The binder, an antibody Fv, covers a patch of loops and helices on a bacterial glutathione S-transferase N-terminal domain-containing protein. The patch offers a nonpolar cluster of tryptophan, proline and tyrosine, an acidic side chain, and exposed loop backbone. All structures and binding outcomes here are computed, with no experimental measurement behind them.

Target sequence: MRVTDYPPPSSSSAGRSDPTSKAPVARQQVELYVTSWCPYCRKAEDFFRARGIPFKSYDIEKDNEAATRKNQLDKEGGVPFAVINGLTIHGFNPEVYADALRDSENAKIP

Starting design: VH: QVQLQQPGAELVKPGASVKMSCKASGYTITKYLTTWVKQRPGQGLEWIGDILPLLDFTNYNEKFKSKATLTVDTSSSTAYMQLRSLTSEDSAVYYCARGHSPNTGDRGRLVYWGQGTSVTVSS VL: DIVLTQSPVSLAVSLGQRATISCRASESRNINSYTRLYWYQQKPGQAPKLLIYRASNLQSGIPARFSGSGSRTDFTLTIHPVEADDVATYYCQQGFSSTLTFGGGTKLEIK

Folding the sequences together gives this model.
């Protein structure tokens, strides 16, 4: 399998996001910290968008609370900065993004 | 070791063009922004623009949009800046620089600099 | 566009004393805690050298006698103690949004 051809995370729980049921098997918590002019930030957003993975994208130049959270988590600085299921990832790194998504899915299914 | 190598000087006539090089070594030029800066004699620093070849991204200071063209030849690991329609206002030292990391949001953190190319435009 | 005004334009400081250089931005469009303000040192015939990134972080390899402080529109570079090697021109720089701008520079001399 080529590096760019990662299989999507298991989609068996896709669409089970129901506020009243709180389905535990689809636990993709993805946050991106970005700026509007940043070309690698667009690539990071496109990575999750192309895979149908919900994510929150925060523009740190417009959202003071997001900028504060990023500053507390990010020792290197710069964008994009990703938090995927609790794991911090600096820069655009699709292999690491995919591993972070996959490892969380596998750990939940004994 | 990261290095940026620029030619030392260019003497050119008004109305001509000049194309200067910035040869990168010790890293993959296509993954990083290359930033260009102008400094007139005895004066301060002025940002011209930056280029990121991997994403076909170029960003210019509006003041230089009609004056400068930024390109990169990936096979030679060399960034180029062409200045056109030269006037005495273009006489300056021109630097290329690279940031700390590939992250583009901290691009003001310019750690690596070339030695600069001195362009003199004389009639 | 953001204008950076440095003061003083030049200063002379005795060896071992404190030098204080101010940089004031004409506005702060980014009021978050992630400040994009940088300090550079430049000696004649040399390229600029990064001293401080994001207002207060010391770049690797820079002596601890250099420090930066400030937020929003008012920033300071402090050199203490001043040494003979510090004779140079100092520039602040900001990177808000898609643009980079530099201050006009402050020349430090030893008196």
């Amino acid at each position: 399998m080529r590096v760019t051809d990662y299989p999507p995370p298991s989609s068996s729980s896709a669409g089970r996001s129901d506020p009243t049921s709180k389905a535990p098997v689809a636990r993709q918590q993805v946050e991106l910290y970005v700026t509007s002019w940043c070309p690698y930030c667009r690539k990071a957003e496109d990575f999750f968008r192309a895979r149908g993975i919900p994510f929150k994208s925060y523009d740190i130049e417009k959202d003071n609370e997001a900028a504060t959270r990023k500053n507390q988590l990010d020792k290197e600085g710069g964008v994009p900065f990703a938090v995927i299921n609790g794991l911090t990832i600096h820069g655009f790194n699709p292999e690491v993004y995919a591993d972070a998504l996959r490892d969380s899915e596998n750990a939940k299914i004994p | 070791q990261v290095q940026l190598q620029q030619p030392g000087a260019e003497l050119v006539k008004p109305g001509a063009s000049v194309k200067m090089s910035c040869k990168a070594s010790g890293y993959t030029i296509t993954k990083y922004l290359t930033t260009w800066v102008k400094q007139r004699p005895g004066q301060g620093l002025e940002w011209i623009g930056d280029i990121l070849p991997l994403l076909d991204f170029t960003n210019y200071n509006e003041k230089f949009k009609s004056k400068a063209t930024l390109t990169v030849d990936t096979s030679s690991s060399t960034a180029y800046m062409q200045l056109r329609s030269l006037t005495s206002e273009d006489s300056a030292v021109y630097y290329c620089a690279r940031g700390h990391s590939p992250n583009t949001g901290d691009r003001g953190r310019l750690v690596y600099w070339g030695q600069g190319t001195s362009v003199t435009v004389s009639s | 566009d953001i204008v950076l005004t440095q003061s003083p334009v030049s200063l002379a400081v005795s060896l071992g004393q404190r030098a204080t250089i101010s940089c004031r931005a004409s506005e702060s469009r980014n009021i978050n805690s992630y400040t994009r303000l940088y300090w550079y040192q430049q000696k004649p015939g040399q390229a600029p050298k990064l001293l401080i990134y994001r207002a207060s972080n010391l770049q690797s390899g820079i002596p601890a006698r250099f420090s930066g402080s400030g937020s929003r529109t008012d920033f300071t570079l402090t050199i203490h103690p001043v040494e003979a090697d510090d004779v140079a021109t100092y520039y602040c720089q900001q990177g808000f949004s898609s643009t980079l701008t530099f201050g006009g520079g402050t020349k430090l001399e030893i008196k």

Binder residues carry H: or L: for the heavy or light chain and are numbered sequentially along each; target residues have no prefix. Each step modifies the working design, the best so far.

## Step 1

The changes are H:glycine 105 to histidine, L:serine 33 to alanine and L:phenylalanine 96 to tyrosine. The old residues only graze the target: the glycine at Gly78 and Val79, the serine at Ala67 and Asn71, the phenylalanine at Glu61. The binder ends up with better predicted binding, and all three are kept.

H:His105 forms a backbone hydrogen bond with Val79, L:Ala33 meets Thr68, and L:Tyr96 bonds to the Glu61 backbone. H:Asn103 also pairs with the Phe92 backbone. These bonds plausibly help, though no single change can be credited.

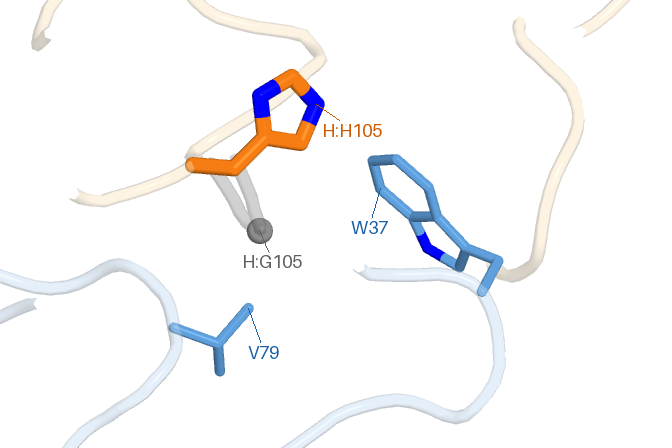
H:glycine 105 to histidine with Trp37 and Val79; the old residue is gray, the new one orange and the target blue. Dashes in these pictures mark polar contacts in a single prediction; the description keeps to bonds found in a majority of the models.

## Step 2

H:leucine 33 to isoleucine alters a residue without lasting contact, and L:serine 98 to glycine removes a side chain resting on Trp37. There is reason to expect stronger binding, and both changes are carried forward.

H:Ile33 remains out of steady contact and L:Gly98 only brushes Trp37, while L:Arg54 gains a bond to the Lys75 backbone. The contacts do not clearly explain the gain.

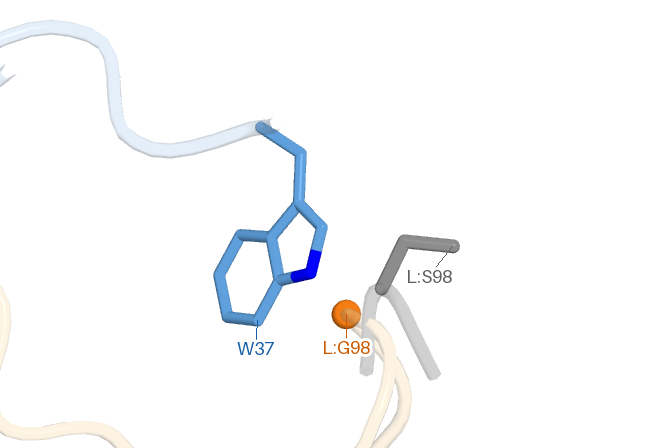
L:serine 98 to glycine beside Trp37.

## Step 3

This step combines L:tyrosine 34 to phenylalanine, L:arginine 36 to lysine and L:serine 97 to aspartate. The tyrosine lies against Ile60 and Lys70, while Glu61 takes a salt bridge from the arginine and a hydrogen bond from the serine's backbone. Predicted affinity is maintained, and the working design stands.

L:Phe34 moves to Asn71. Both links to Glu61 survive, which may offset the like charge that L:Asp97 brings near it.

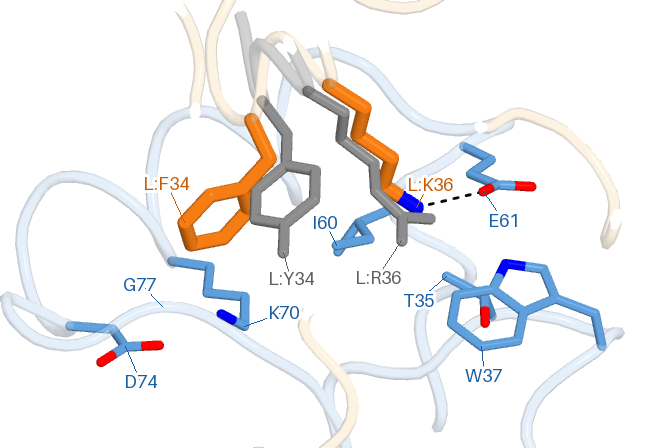
L:tyrosine 34 to phenylalanine and L:arginine 36 to lysine, with Trp37, Ile60, Glu61 and Lys70.

## Step 4

The changes are H:tyrosine 32 to glycine, H:leucine 55 to isoleucine and H:arginine 107 to glutamate. The tyrosine grazes Tyr40, the leucine covers Pro39, Tyr40 and Lys43, and the arginine lies on Trp37. The set is binding-neutral in the model and is not adopted.

H:Ile55 loses Tyr40 and H:Glu107 sits near the like-charged Glu61. New packing by neighbouring residues on Trp37, Pro39 and Tyr40 may compensate.

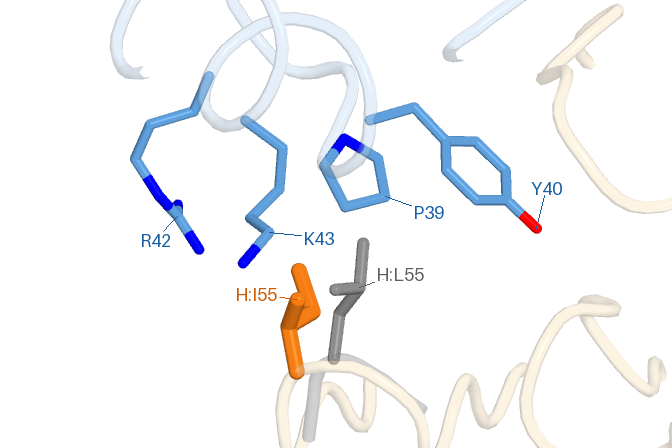
H:leucine 55 to isoleucine with Pro39, Tyr40 and Lys43.

## Step 5

L:tyrosine 34 to phenylalanine returns, with L:arginine 54 to lysine and L:glycine 98 to arginine. The tyrosine contacts Ile60 and Lys70, the arginine bonds to the backbone of Lys75 and Glu76, and the glycine skims Trp37. The binder ends up with worse predicted binding, and the set is dropped.

L:Lys54 bonds instead to Asn71 and the Asp74 backbone, L:Phe34 grazes Asn71, and L:Arg98 rests on Trp37 as L:Ser97 loses its Glu61 bond. Giving up the original backbone bonds could explain the decline.

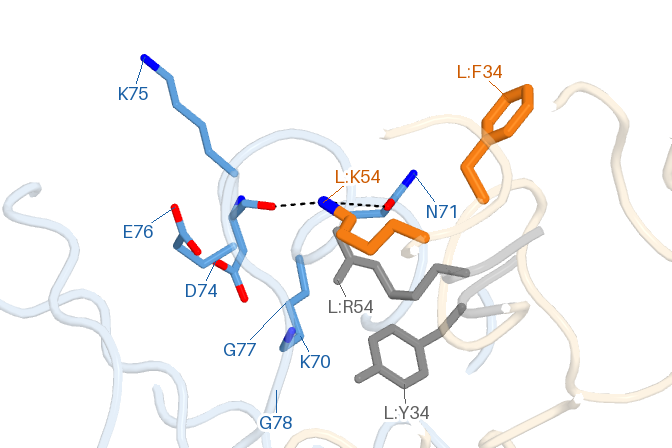
L:arginine 54 to lysine and L:tyrosine 34 to phenylalanine, with Asn71, Asp74, Lys75 and Glu76.

## Step 6

H:asparagine 103 to tyrosine comes with L:asparagine 32 to serine and L:glycine 95 to lysine. H:Asn103 touches Tyr40 and pairs with the Phe92 backbone, L:Asn32 bonds to Asn64, and L:Gly95 lightly meets Trp37 and Glu61. There is reason to expect far weaker binding, so none is kept.

The variant cannot be placed reliably on the target. Crowding by the larger tyrosine or lysine is possible, but there are no contacts to confirm it.

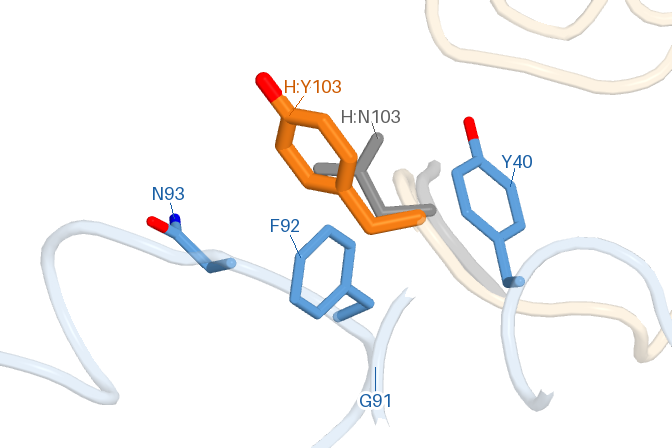
H:asparagine 103 to tyrosine with Tyr40, Gly91 and Phe92.

## Step 7

The changes are L:tyrosine 34 to methionine, L:arginine 54 to tyrosine and L:glycine 98 to phenylalanine. The old residues respectively touch Ile60 and Lys70, hold the Lys75 to Gly77 loop, and graze Trp37. Predicted affinity worsens sharply, and the working design stands.

No dependable binding geometry emerges. Losing the arginine's hydrogen bonds is a plausible cause, although the other changes may contribute.

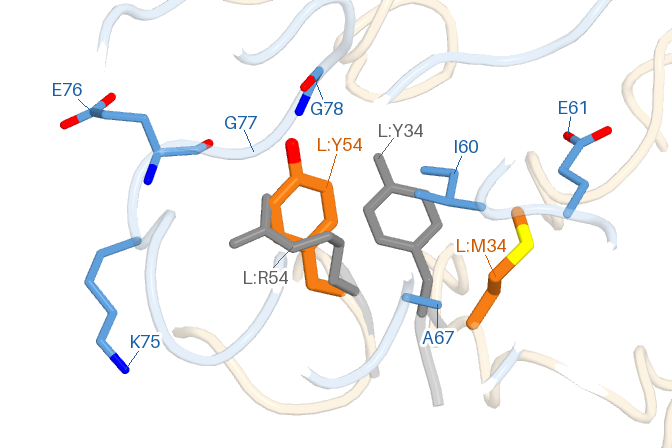
L:tyrosine 34 to methionine and L:arginine 54 to tyrosine, laid onto the earlier pose, with Ile60, Lys75 and Glu76.

## Step 8

L:threonine 35 to alanine alters a faint contact with Asn71, and L:serine 97 to methionine a residue whose backbone bonds to Glu61. The pair is predicted to be binding-neutral and is left out.

L:Ala35 has no lasting contact, and L:Met97 keeps the bond. An interaction made through the main chain apparently tolerates quite different side chains here.

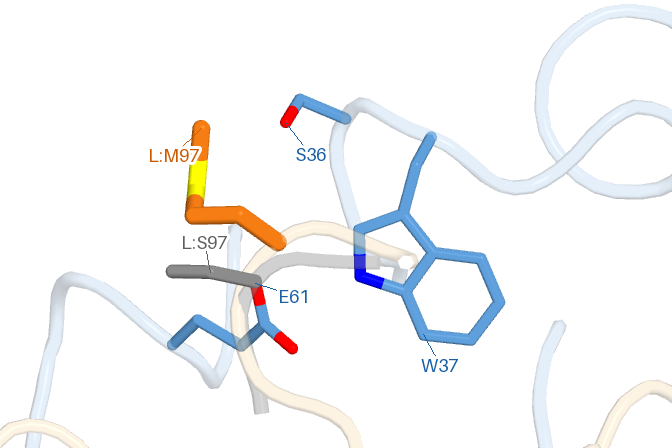
L:serine 97 to methionine with Ser36, Trp37 and Glu61.

## Step 9

L:arginine 54 to glutamate replaces the residue that bonds to the Lys75 and Glu76 backbone and rests on Gly77. The binder ends up binding far worse in the model, and the change is rejected.

L:Glu54 makes no stable contact, the binder shifts, and heavy-chain bonds to Tyr40 and Phe92 disappear. Arginine can donate hydrogen bonds to backbone carbonyls, whereas glutamate cannot and is probably repelled by them.

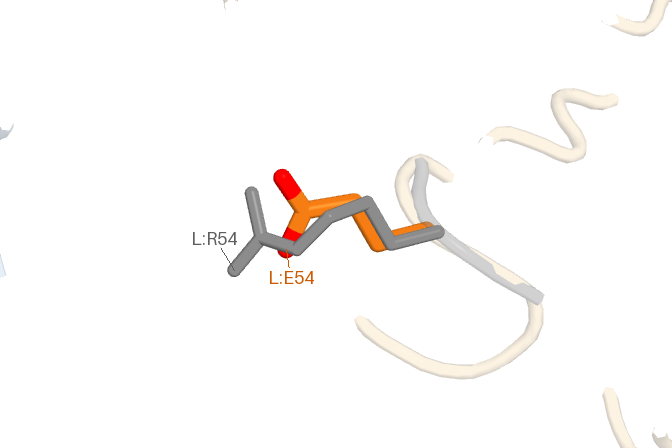
L:arginine 54 to glutamate, with the old binder laid onto the new pose.

## Step 10

H:leucine 55 to methionine accompanies H:histidine 105 to leucine. The original leucine covers Pro39, Tyr40 and Lys43; the histidine touches Trp37 and Cys38 and pairs with the Val79 backbone. Much weaker binding is expected, and neither change is kept.

H:Met55 retains its partners, but H:Leu105 moves to Ile60, Gly78 and Val79 without the backbone bond. The binder shifts, losing bonds to Tyr40 and Phe92. This points to the histidine, though its effect is not isolated.

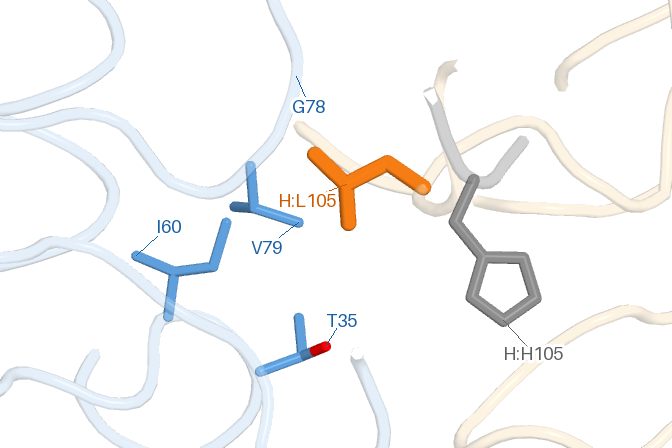
H:histidine 105 to leucine with Ile60, Gly78 and Val79, the old binder laid onto the new pose.

## Step 11

L:tyrosine 96 to asparagine replaces a ring that lies against Glu61 and bonds to its backbone. Computed affinity is maintained, and the tyrosine stays.

L:Asn96 scarcely reaches Glu61, while L:Tyr34 gains a bond to the Gly78 backbone. Either that compensates or the lost contacts matter little.

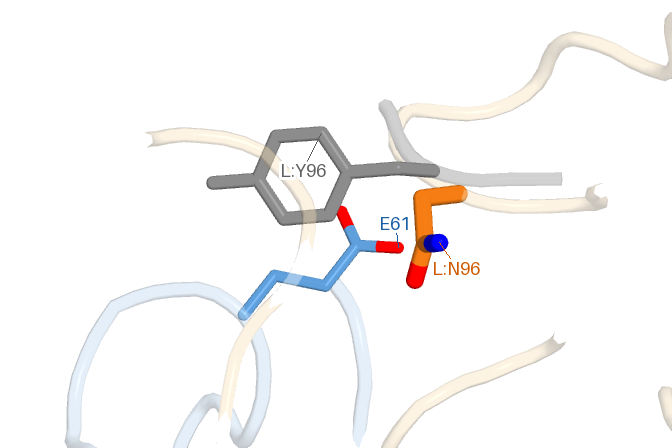
L:tyrosine 96 to asparagine beside Glu61.

## Step 12

H:leucine 55 to phenylalanine alters the residue covering Pro39, Tyr40 and Lys43. The change is a predicted gain for binding and enters the working design.

H:Phe55 keeps those partners and reaches Phe92. Nearby, H:Ile33 meets Tyr40, H:Leu52 meets Pro39, and the H:Pro102 backbone bonds to Tyr40. The broad ring probably fills this largely nonpolar surface more completely than an aliphatic side chain does.

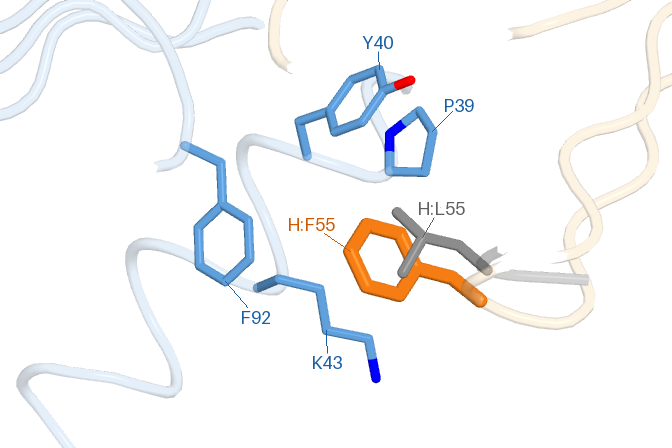
H:leucine 55 to phenylalanine with Pro39, Tyr40, Lys43 and Phe92.

## Step 13

The changes are H:threonine 104 to serine, L:arginine 36 to lysine and L:glycine 95 to serine. The threonine touches Gly91, the arginine lies on Trp37 and bridges to Glu61, and the glycine grazes those last two. The binder ends up with worse predicted binding, and the set is discarded.

All three new residues make only glancing contacts, and the salt bridge is gone. Its loss may matter, since the same lysine keeps the bridge in the neutral step 3.

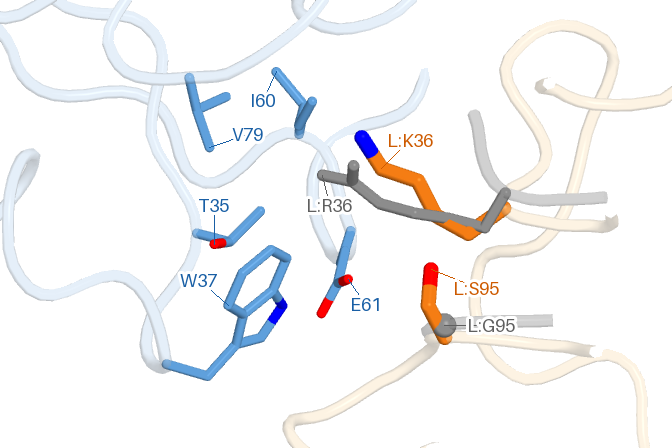
L:arginine 36 to lysine and L:glycine 95 to serine, with Trp37, Ile60 and Glu61.

## Step 14

H:asparagine 103 to threonine is paired with L:tyrosine 34 to phenylalanine. The asparagine lies along Gly91 and Phe92, bonding to the latter's backbone, and the tyrosine now touches Asn71. Binding is expected to be neither stronger nor weaker, so the working design stands.

H:Thr103 preserves the packing and the main-chain pairing with Phe92, which seems sufficient. L:Phe34 settles on Ile60.

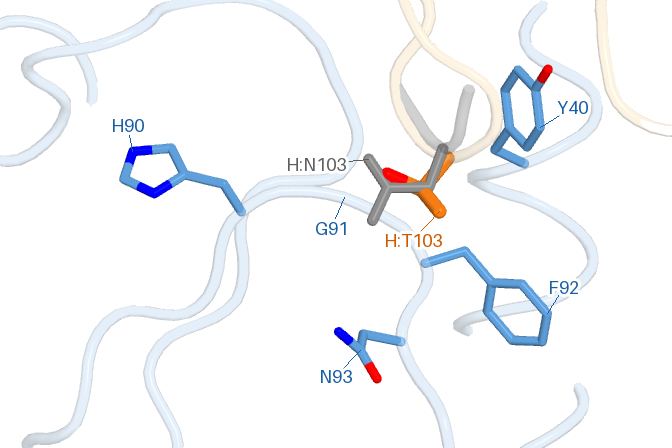
H:asparagine 103 to threonine with Tyr40, Gly91 and Phe92.

## Step 15

H:proline 102 to leucine replaces a residue whose backbone bonds to Tyr40. Predicted affinity worsens, and the proline stays.

H:Leu102 has no lasting contact, and other residues lose contacts with Gly91, Glu61 and Trp37. Proline's rigid ring may hold the third heavy-chain binding loop in a shape that suits the target.

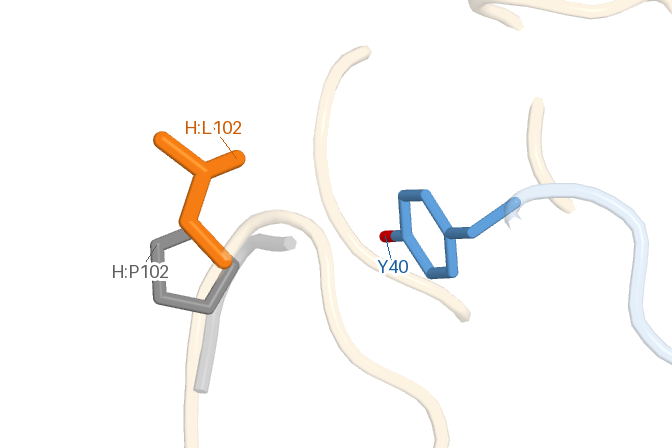
H:proline 102 to leucine beside Tyr40.

## The resulting design

The best design carries the changes of steps 1, 2 and 12. It is predicted to bind far better than the start, with moderate confidence in the modelled interface.

Final sequence: VH: QVQLQQPGAELVKPGASVKMSCKASGYTITKYITTWVKQRPGQGLEWIGDILPLFDFTNYNEKFKSKATLTVDTSSSTAYMQLRSLTSEDSAVYYCARGHSPNTHDRGRLVYWGQGTSVTVSS VL: DIVLTQSPVSLAVSLGQRATISCRASESRNINAYTRLYWYQQKPGQAPKLLIYRASNLQSGIPARFSGSGSRTDFTLTIHPVEADDVATYYCQQGYSGTLTFGGGTKLEIK

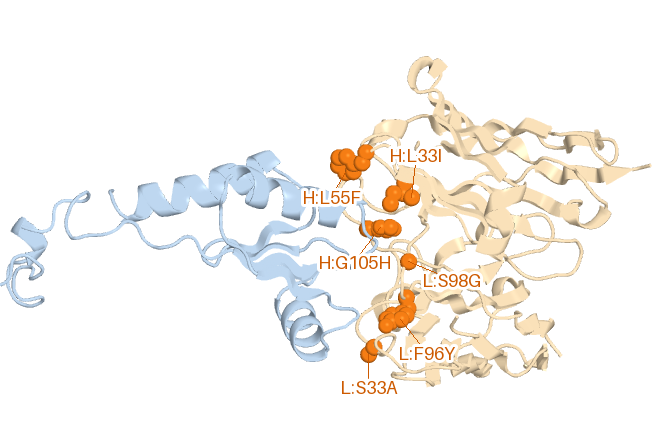
The final complex, with the target pale blue, the binder pale orange and side chains that differ from the start as orange spheres.

The predictions favor an aromatic ring at H:55 over Pro39, Tyr40, Lys43 and Phe92. In the third heavy-chain loop they favor proline at H:102, a compact asparagine or threonine at H:103 against the Phe92 backbone, and probably histidine at H:105 between Trp37 and Val79. On the light chain they favor arginine at L:54 for the Glu76 backbone, and a positive charge at L:36 for Glu61, where arginine appears more dependable than lysine.

There is latitude for phenylalanine at L:34, asparagine at L:96 and varied side chains at L:97. The clearest things to avoid are a negative charge at L:54 and leucine in place of H:Pro102. Bulky residues at H:103, L:95 and L:98 also accompany weaker predicted binding, although each appears only alongside other changes.